The target is a YbbR family protein from Aquificaceae.

Target sequence: MGLRCPRETQKMLKGLLTEDIPLKLIALTVGFSLWFVVNFGTRVPVTVEKPVEILHPQQGFSYHLSVKKVKIKLLLIERLMPEDVVEGVKAYVDVRGLSEGSYTLKVQVETPFKFLAFPESVHPEYVKVKISKAPPEGDR

Starting binder: EEEEERERERKERLRRIIIKMIIPSIILIILLYFASKYLEKKIREIEEEGEEEGGEEKIEKLKILKKLIKILMILHIIQLIKMIAAA

The predicted pose of the binder on its target:
Amino acid sequence: MGLRCPRETQKMLKGLLTEDIPLKLIALTVGFSLWFVVNFGTRVPVTVEKPVEILHPQQGFSYHLSVKKVKIKLLLIERLMPEDVVEGVKAYVDVRGLSEGSYTLKVQVETPFKFLAFPESVHPEYVKVKISKAPPEGDR
Amino acid sequence: EEEEERERERKERLRRIIIKMIIPSIILIILLYFASKYLEKKIREIEEEGEEEGGEEKIEKLKILKKLIKILMILHIIQLIKMIAAA
């Protein structure tokens, strides 16, 4: 009855090699997982200049902006097509439902995908909008 | 016009990149899940054998690794949700 211990039996009893192999695979998985999270969770600050657009203008009104362009500080993932992301960034002000007068409105920033580019700040954050009626008074 | 089509193409390229990142993220979550299950089984096996010299130290190290894997899974799930919400 098996008084000798074959090498195959010793290798099975040394299941540490088998256990070591799965632990090595787990370590590689953890390492790659950490690398993935860090590399795609790390963003680089980039400042771009964009014209301010007027959103939802109403007919019969004229809109004047105090500032034509704003500087937007973006946090980008540098590995993921930063030029395409920057081109898709837009800045605008929403004038829905505003009558004539002067208003200070917050500049809103739209990015194509917030995961790729997060807008951190806008300078100036607020712009003045003058809303005027277009038609002259001449009743005839 | 061409400007609208160019903008659409840009958005499609960016969406495609996000989707290409989702697949590896899901695979890693699955691998981390199975790694956690393996460590749990291993810990039980060592506890059942008992009294092996150094067994308590092995169990402690494996519990720490399991906790680390659980934290990594949470981080990956959060990042995956952000990617899906963006796509």
């Amino acid at each position: 009855m098996g008084l000798r211990c074959p090498r195959e039996t010793q290798k099975m009893l040394k299941g540490l090699l088998t256990e070591d192999i799965p632990l090595k695979l787990i370590a590689l998985t953890v390492g790659f997982s950490l690398w993935f999270v860090v590399n795609f969770g790390t963003r680089v600050p980039v400042t771009v200049e964009k014209p301010v657009e007027i959103l939802h203008p109403q007919q019969g009104f004229s809109y004047h902006l105090s500032v034509k362009k704003v500087k937007i500080k973006l946090l980008l993932i540098e590995r993921l097509m930063p030029e395409d992301v920057v081109e898709g960034v837009k800045a605008y002000v929403d004038v829905r439902g505003l009558s004539e007068g002067s208003y200070t409105l917050k500049v809103q920033v739209e990015t194509p995908f917030k995961f790729l580019a997060f807008p951190e700040s806008v300078h100036p954050e607020y712009v003045k909008v003058k809303i005027s009626k277009a038609p002259p008074e001449g009743d005839r | 016009e061409e400007e609208e089509e160019r903008e659409r193409e840009r958005k499609e390229r960016l969406r495609r990149i996000i989707i290409k990142m989702i697949i590896p993220s899901i695979i890693l979550i699955i691998l981390l899940y199975f790694a956690s299950k393996y460590l749990e089984k291993k810990i039980r096996e060592i506890e059942e054998e008992g009294e092996e010299e150094g067994g308590e130290e092995k169990i402690e190290k494996l519990k720490i690794l399991k906790k680390l894997i659980k934290i990594l899974m949470i981080l990956h799930i959060i990042q995956l949700i952000k990617m899906i919400a963006a796509a």

All structures and binding effects here come from computation, not from measurement.

## Mutant 1

Q: In the binder's first helix, M21 nestles against target F36, F40, L80 and F115, and K42 forms a salt bridge with target E19. What does M21F+K42Y do?

A: The pair is predicted to diminish binding. F21 loses target F115, and Y42 gives up the salt bridge to rest on target L23. Either the stiffer ring or the missing charge could be responsible.

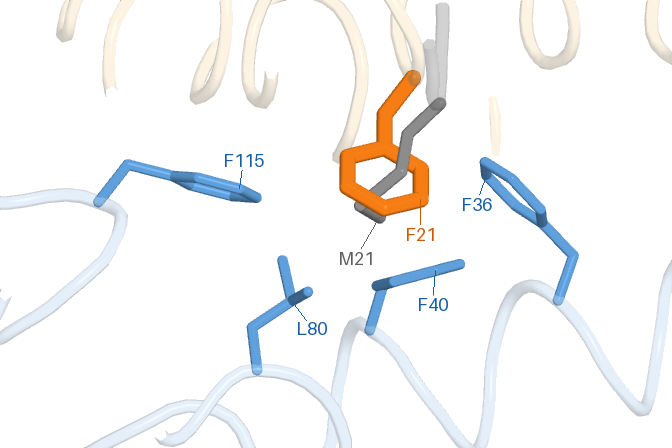
M21F with target F36, F40, L80 and F115; in close-ups the old side chain is gray, the new one orange and the target's residues blue. Dashes in these pictures mark polar contacts in a single prediction; only those that persist from model to model count as bonds in the text.

## Mutant 2

Q: Binder L14, in the first helix, sits among target M81, D84, V85, P112, F113 and L116. M83, in the second, touches target F115. How does L14Q+M83G fare?

A: The modelled interaction gets much weaker, with no reliable placement of the binder. Both swaps remove hydrophobic surface, a plausible but uncertain cause.

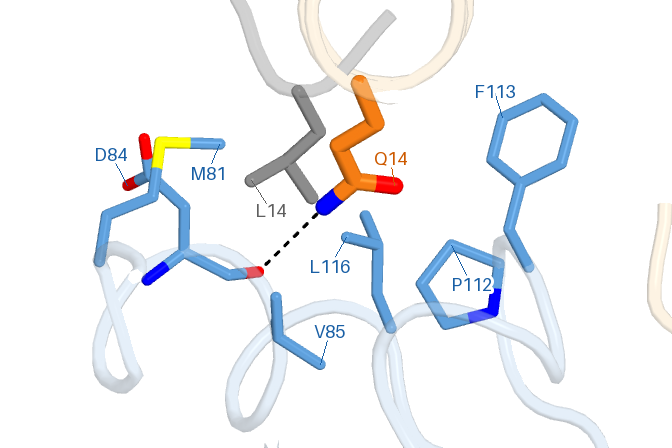
L14Q with target M81, D84, V85, P112, F113 and L116.

## Mutant 3

Q: Binder R6, in the first helix, has no lasting target contact, while Q79, in the second, leans on target F115. What follows from R6E+Q79K?

A: This is predicted to destabilize the complex. The binder's position becomes uncertain, so contacts cannot explain the result.

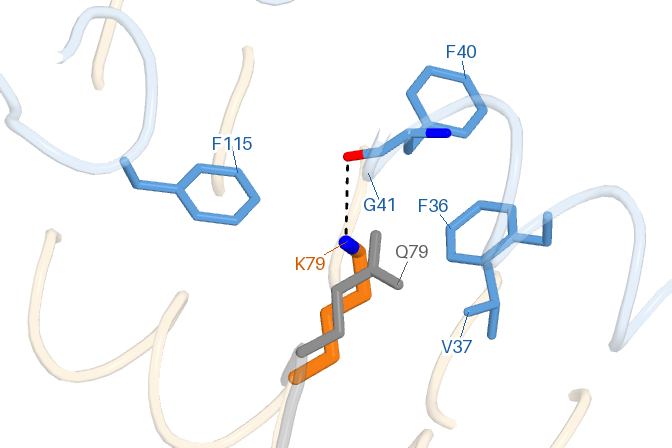
Q79K with target F36, V37, F40, G41 and F115.

## Mutant 4

Q: Binder L62, in the second helix, only grazes target L23. Does L62T matter?

A: It is predicted to be harmless. T62 makes no consistent target contact, and the leucine probably contributed little.

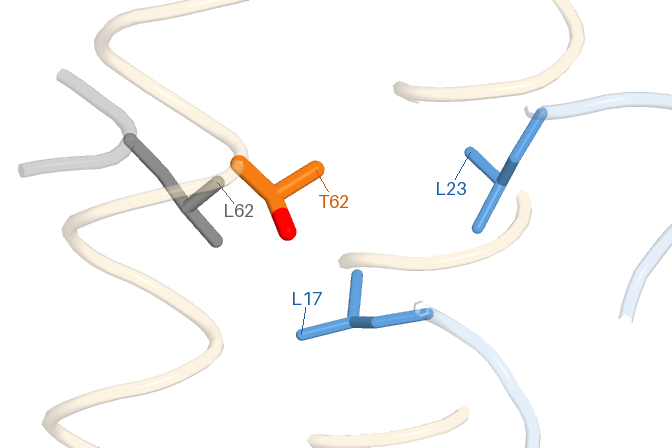
L62T with target L17 and L23.

## Mutant 5

Q: Further along that helix, binder I69 rests on target V30. What about I69M?

A: Predicted binding stays about level. M69 keeps target V30 and reaches I26, so either hydrophobic side chain seems adequate.

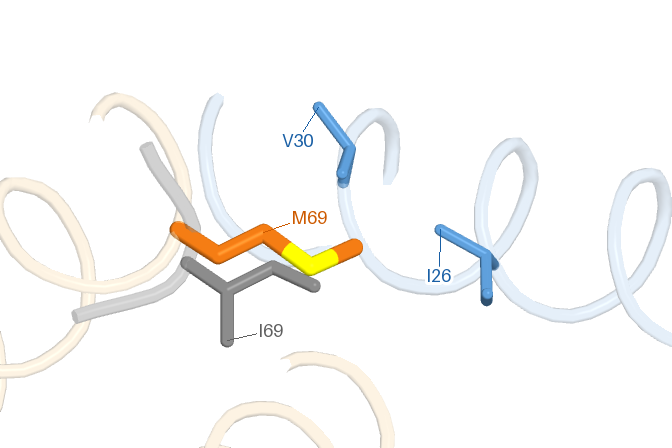
I69M with target I26 and V30.

## Mutant 6

Q: Binder P24, within the first helix, just brushes target F36. What is expected of P24I?

A: The swap is predicted to boost binding, and this mutant becomes the parent. I24 now lies against target F36. Isoleucine likely covers the ring better, and removing proline restores a backbone NH that may steady the helix.

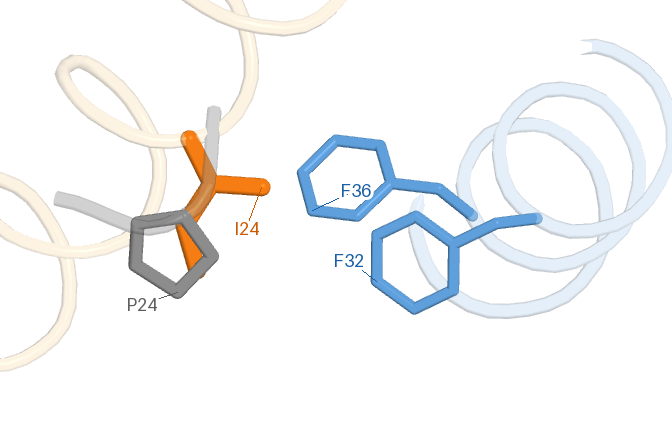
P24I with target F32 and F36.

## Mutant 7

Q: In the first helix, binder L28 contacts target F32 and F36, and binder L32 contacts target T29 and S33. How does L28V+L32V compare with the parent?

A: The modelled interaction gets weaker. V28 trades target F36 for S33, and V32 hardly reaches its partners. Valine may be too short at one or both sites, and it favors helices less than leucine does.

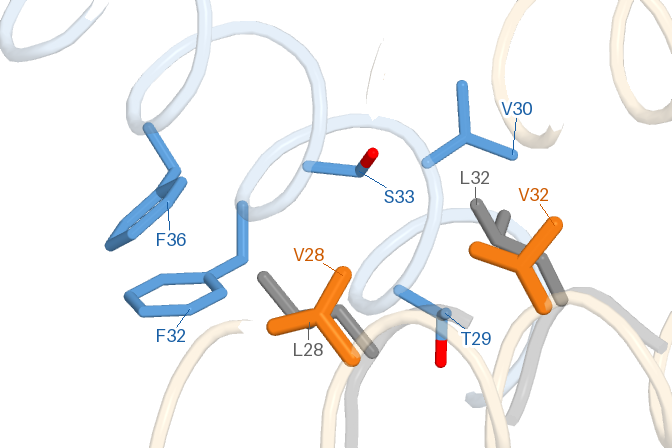
L28V+L32V with target T29, V30, F32, S33 and F36.

## Mutant 8

Q: Also in the first helix, binder R10 touches target D84 and forms a salt bridge with E87, while binder L31 lies on target T29. What does R10Y+L31Q do?

A: It is predicted to be harmful. Y10 hydrogen-bonds to the target backbone at D84 and V85 but loses E87, and Q31 scarcely meets T29. Binder L14 and I17 also lose target M81, so the ring may disturb nearby packing, though neither swap is tested alone.

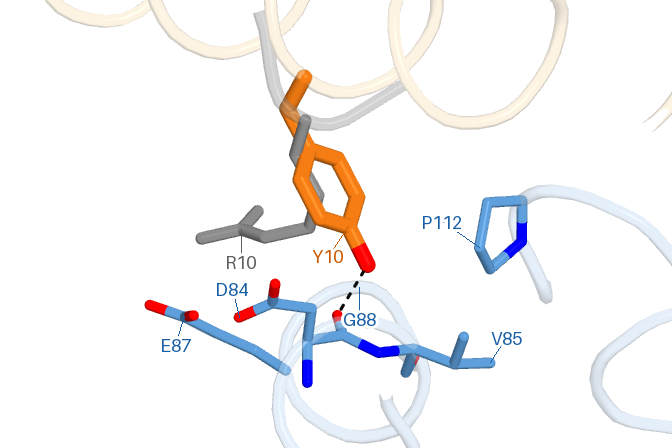
R10Y with target D84, V85, E87, G88 and P112.

## Mutant 9

Q: Binder L14 fills the target pocket lined by M81, V85, P112, F113 and L116. A turn away, binder I18 touches target F113 and L116. What happens with L14F+I18L?

A: Together they are predicted to diminish binding. F14 gains target D84 but loses M81, and L18 shifts to target F115. The ring may fit poorly and displace its neighbor.

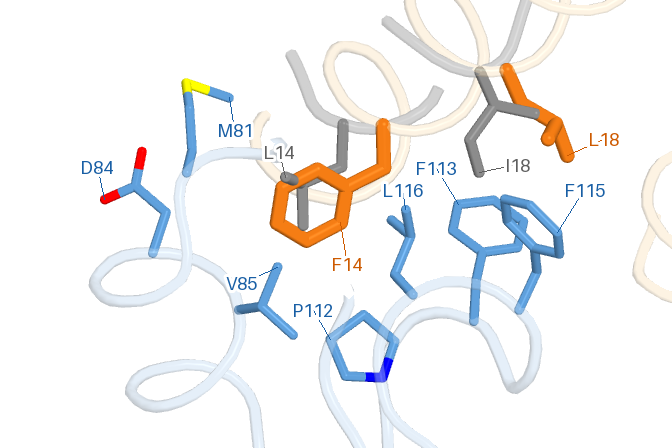
L14F+I18L with target M81, D84, V85, P112, F113, F115 and L116.

## Mutant 10

Q: Binder L14 occupies that same pocket, and S25, further down the helix, skims target F36. How does L14Y+S25R fare?

A: The complex is predicted to be destabilized. Y14 hydrogen-bonds to the target backbone at D84 and V85 but, like F14, loses M81. R25 lies against target F36. Excess bulk at 14 would explain both mutants, although R25 could contribute.

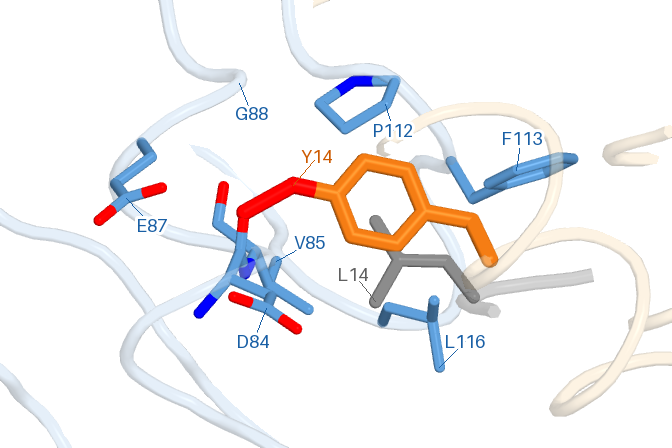
L14Y with target D84, V85, E87, G88, P112, F113 and L116.

## Mutant 11

Q: Binder I24 covers target F36, and binder L31 rests on target T29. What comes of I24V+L31K?

A: The modelled interaction is essentially unchanged, and both contacts survive. Valine apparently suffices at 24, and lysine's carbon chain can probably stand in for leucine.

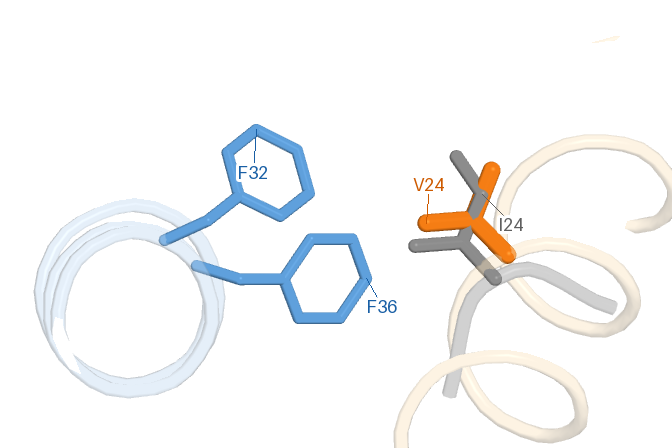
I24V with target F32 and F36.

## Mutant 12

Q: Early in the first helix, binder E7 forms a salt bridge with target K90, and I18 contacts target F113 and L116. What does E7Q+I18A do?

A: It is predicted to diminish binding. Q7 loses the salt bridge, and A18 falls short of the target. Uncovering the hydrophobic patch is a likely cost, but the two losses cannot be separated.

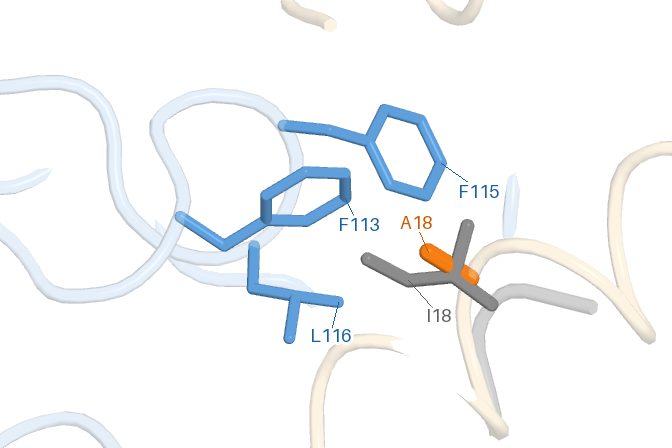
I18A with target F113, F115 and L116.

## Mutant 13

Q: In the second helix, binder H76 hydrogen-bonds to target S33 and touches F36 and V37, while Q79 hydrogen-bonds to the backbone of target F40. What about H76F+Q79M?

A: The pair is predicted to be harmless. The hydrogen bonds vanish, but F76 keeps the same neighbors and M79 meets target F36 and F115. Hydrophobic packing may offset the loss.

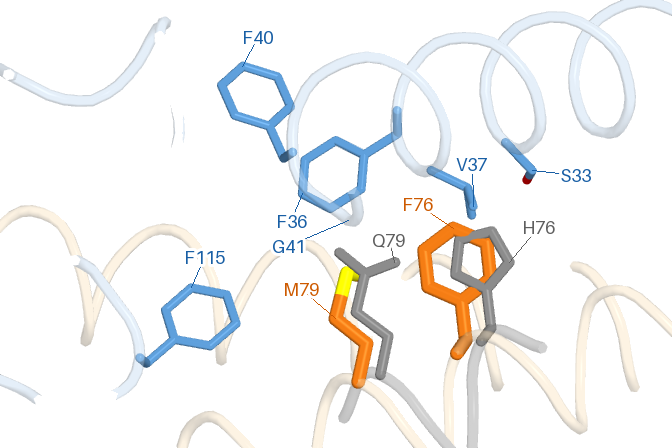
H76F+Q79M with target S33, F36, V37, F40, G41 and F115.

## Mutant 14

Q: Binder K11, in the first helix, lies on target F113, and L65, in the second, grazes target I26. Does K11N+L65F change anything?

A: Predicted binding holds about steady. N11 largely withdraws, F65 settles on target I26 and V30, and binder R10 loses its salt bridge to target E87. These changes may cancel, or each may matter little.

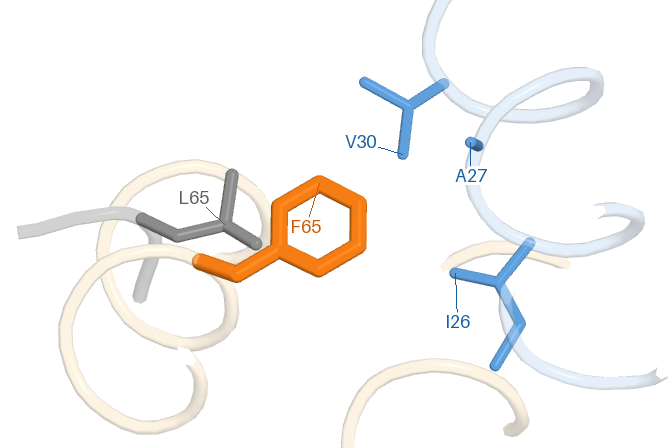
L65F with target I26, A27 and V30.

## Mutant 15

Q: At the end of the second helix, binder M83 and A86 both touch target F115. What is expected of M83I+A86G?

A: The modelled interaction gets stronger, making this the parent. I83 stays on target F115, while G86 forms backbone-to-backbone hydrogen bonds with target K114 and F115. Glycine may let the main chains approach, though isoleucine could share the credit.

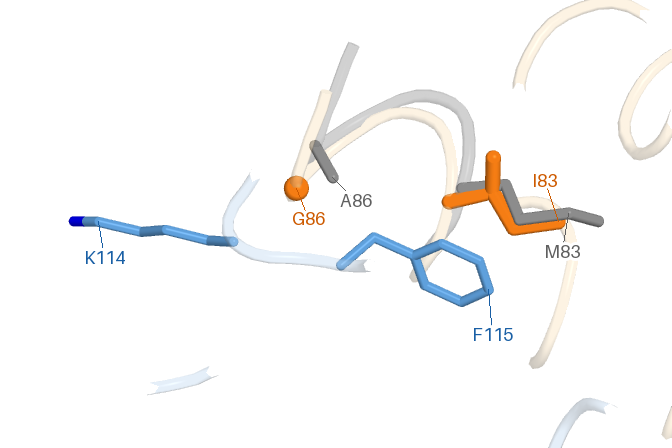
M83I+A86G with target K114 and F115.

## Mutant 16

Q: Binder E1, at the flexible N-terminus, makes no regular target contact, and binder L32 sits against target T29 and S33. How does E1N+L32H fare?

A: It is predicted to stabilize the complex, and both swaps pass into the new parent. N1 stays clear of the target, while H32 hydrogen-bonds to target S33. Pairing with that hydroxyl is the likelier cause, though E1N is not tested separately.

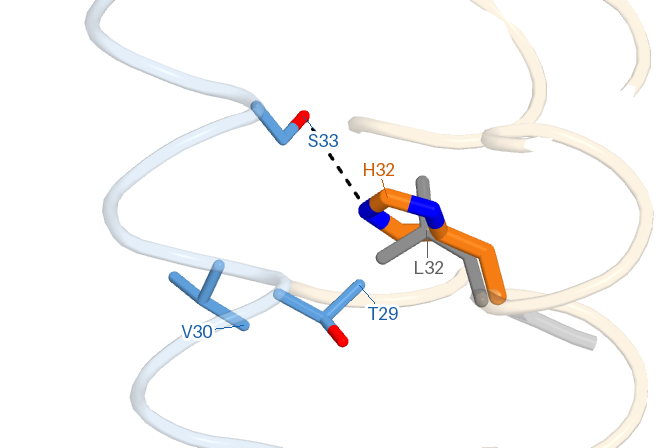
L32H with target T29, V30 and S33.

## Mutant 17

Q: Binder L14 spans its target pocket from M81 to F113 and L116. L72, in the second helix, touches target V30 and L34. What does L14N+L72V do?

A: It is predicted to diminish binding sharply. N14 retains only target F113 and L116, and V72 only L34. A short polar side chain probably leaves the mostly hydrophobic pocket underfilled, and V72 may add to the loss.

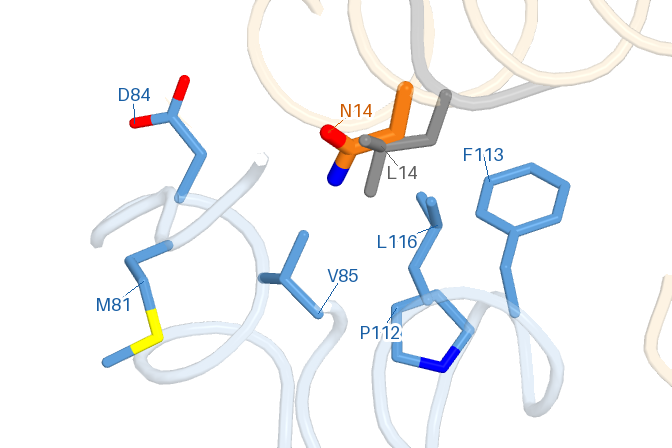
L14N with target M81, D84, V85, P112, F113 and L116.

## Mutant 18

Q: Binder K82, in the second helix, has only a glancing contact with target F115. What follows from the charge reversal K82E?

A: It is predicted to be harmless. E82 is just as peripheral, which probably explains the tolerance.

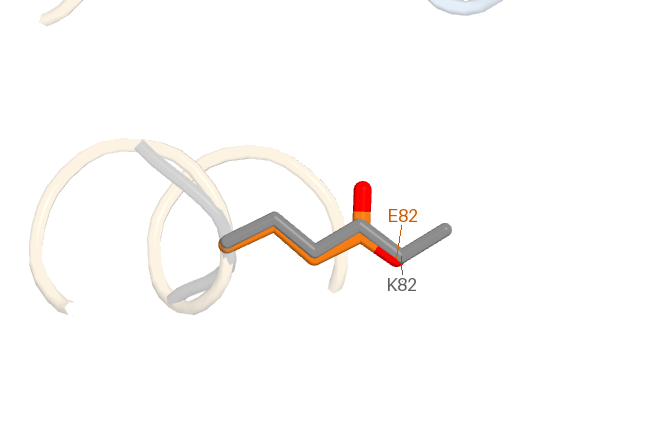
K82E, with no target residue near enough to draw.

## Mutant 19

Q: Binder I18 now contacts target F113, F115 and L116. What does I18L do alone?

A: The modelled interaction barely changes, and L18 keeps the same partners. This points toward L14F as the problem in mutant 9, although the parent has changed since.

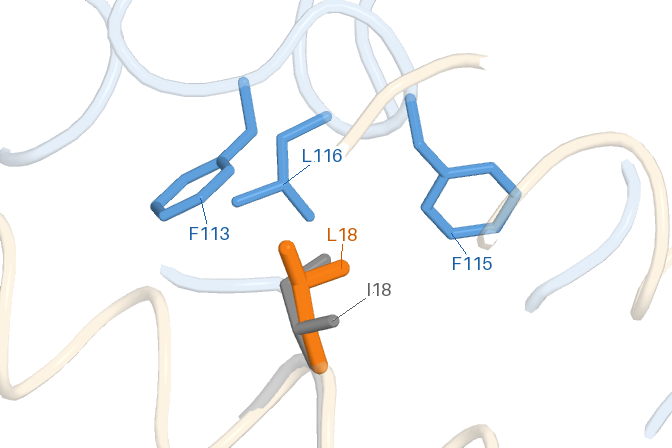
I18L with target F113, F115 and L116.

## The resulting binder

The best design is mutant 16, carrying E1N+P24I+L32H+M83I+A86G. It is predicted to bind far more strongly than the starting binder, with a confidently modelled interface.

Final binder: NEEEERERERKERLRRIIIKMIIISIILIILHYFASKYLEKKIREIEEEGEEEGGEEKIEKLKILKKLIKILMILHIIQLIKIIAGA

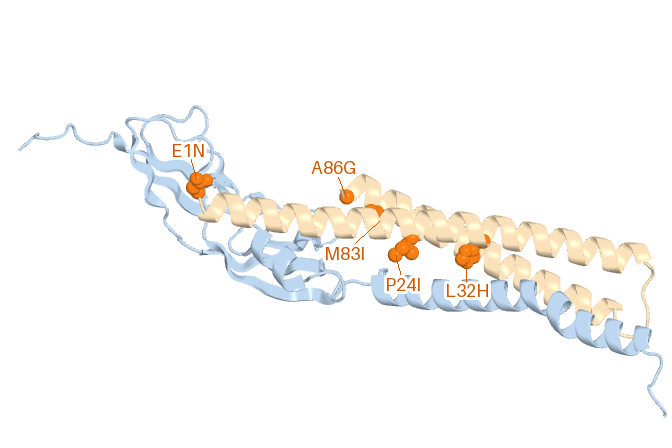
The final complex, with the target pale blue, the binder pale orange and side chains that differ from the start as orange spheres.

## What this target wants

The predictions favor a largely hydrophobic interface. Leucine at binder position 14 suits the pocket around target M81, V85, P112, F113 and L116, supported by isoleucine or leucine at 18. Binder M21, L28 and isoleucine or valine at 24 cover the aromatic patch around target F36, while I69 and L72 rest on target V30.

Among polar contacts, the models favor histidine at binder 32 facing target S33, and glycine at 86, alongside I83, meeting the target backbone at K114. Binder R10 and R13 pair with target E87 and D84, though the R10 bridge may be dispensable. Binder positions 62 and 82 appear tolerant.

The predictions argue against proline at binder 24 and, less firmly because the swaps came in pairs, against polar or aromatic residues at 14, alanine at 18, and valines at 28 and 32 together.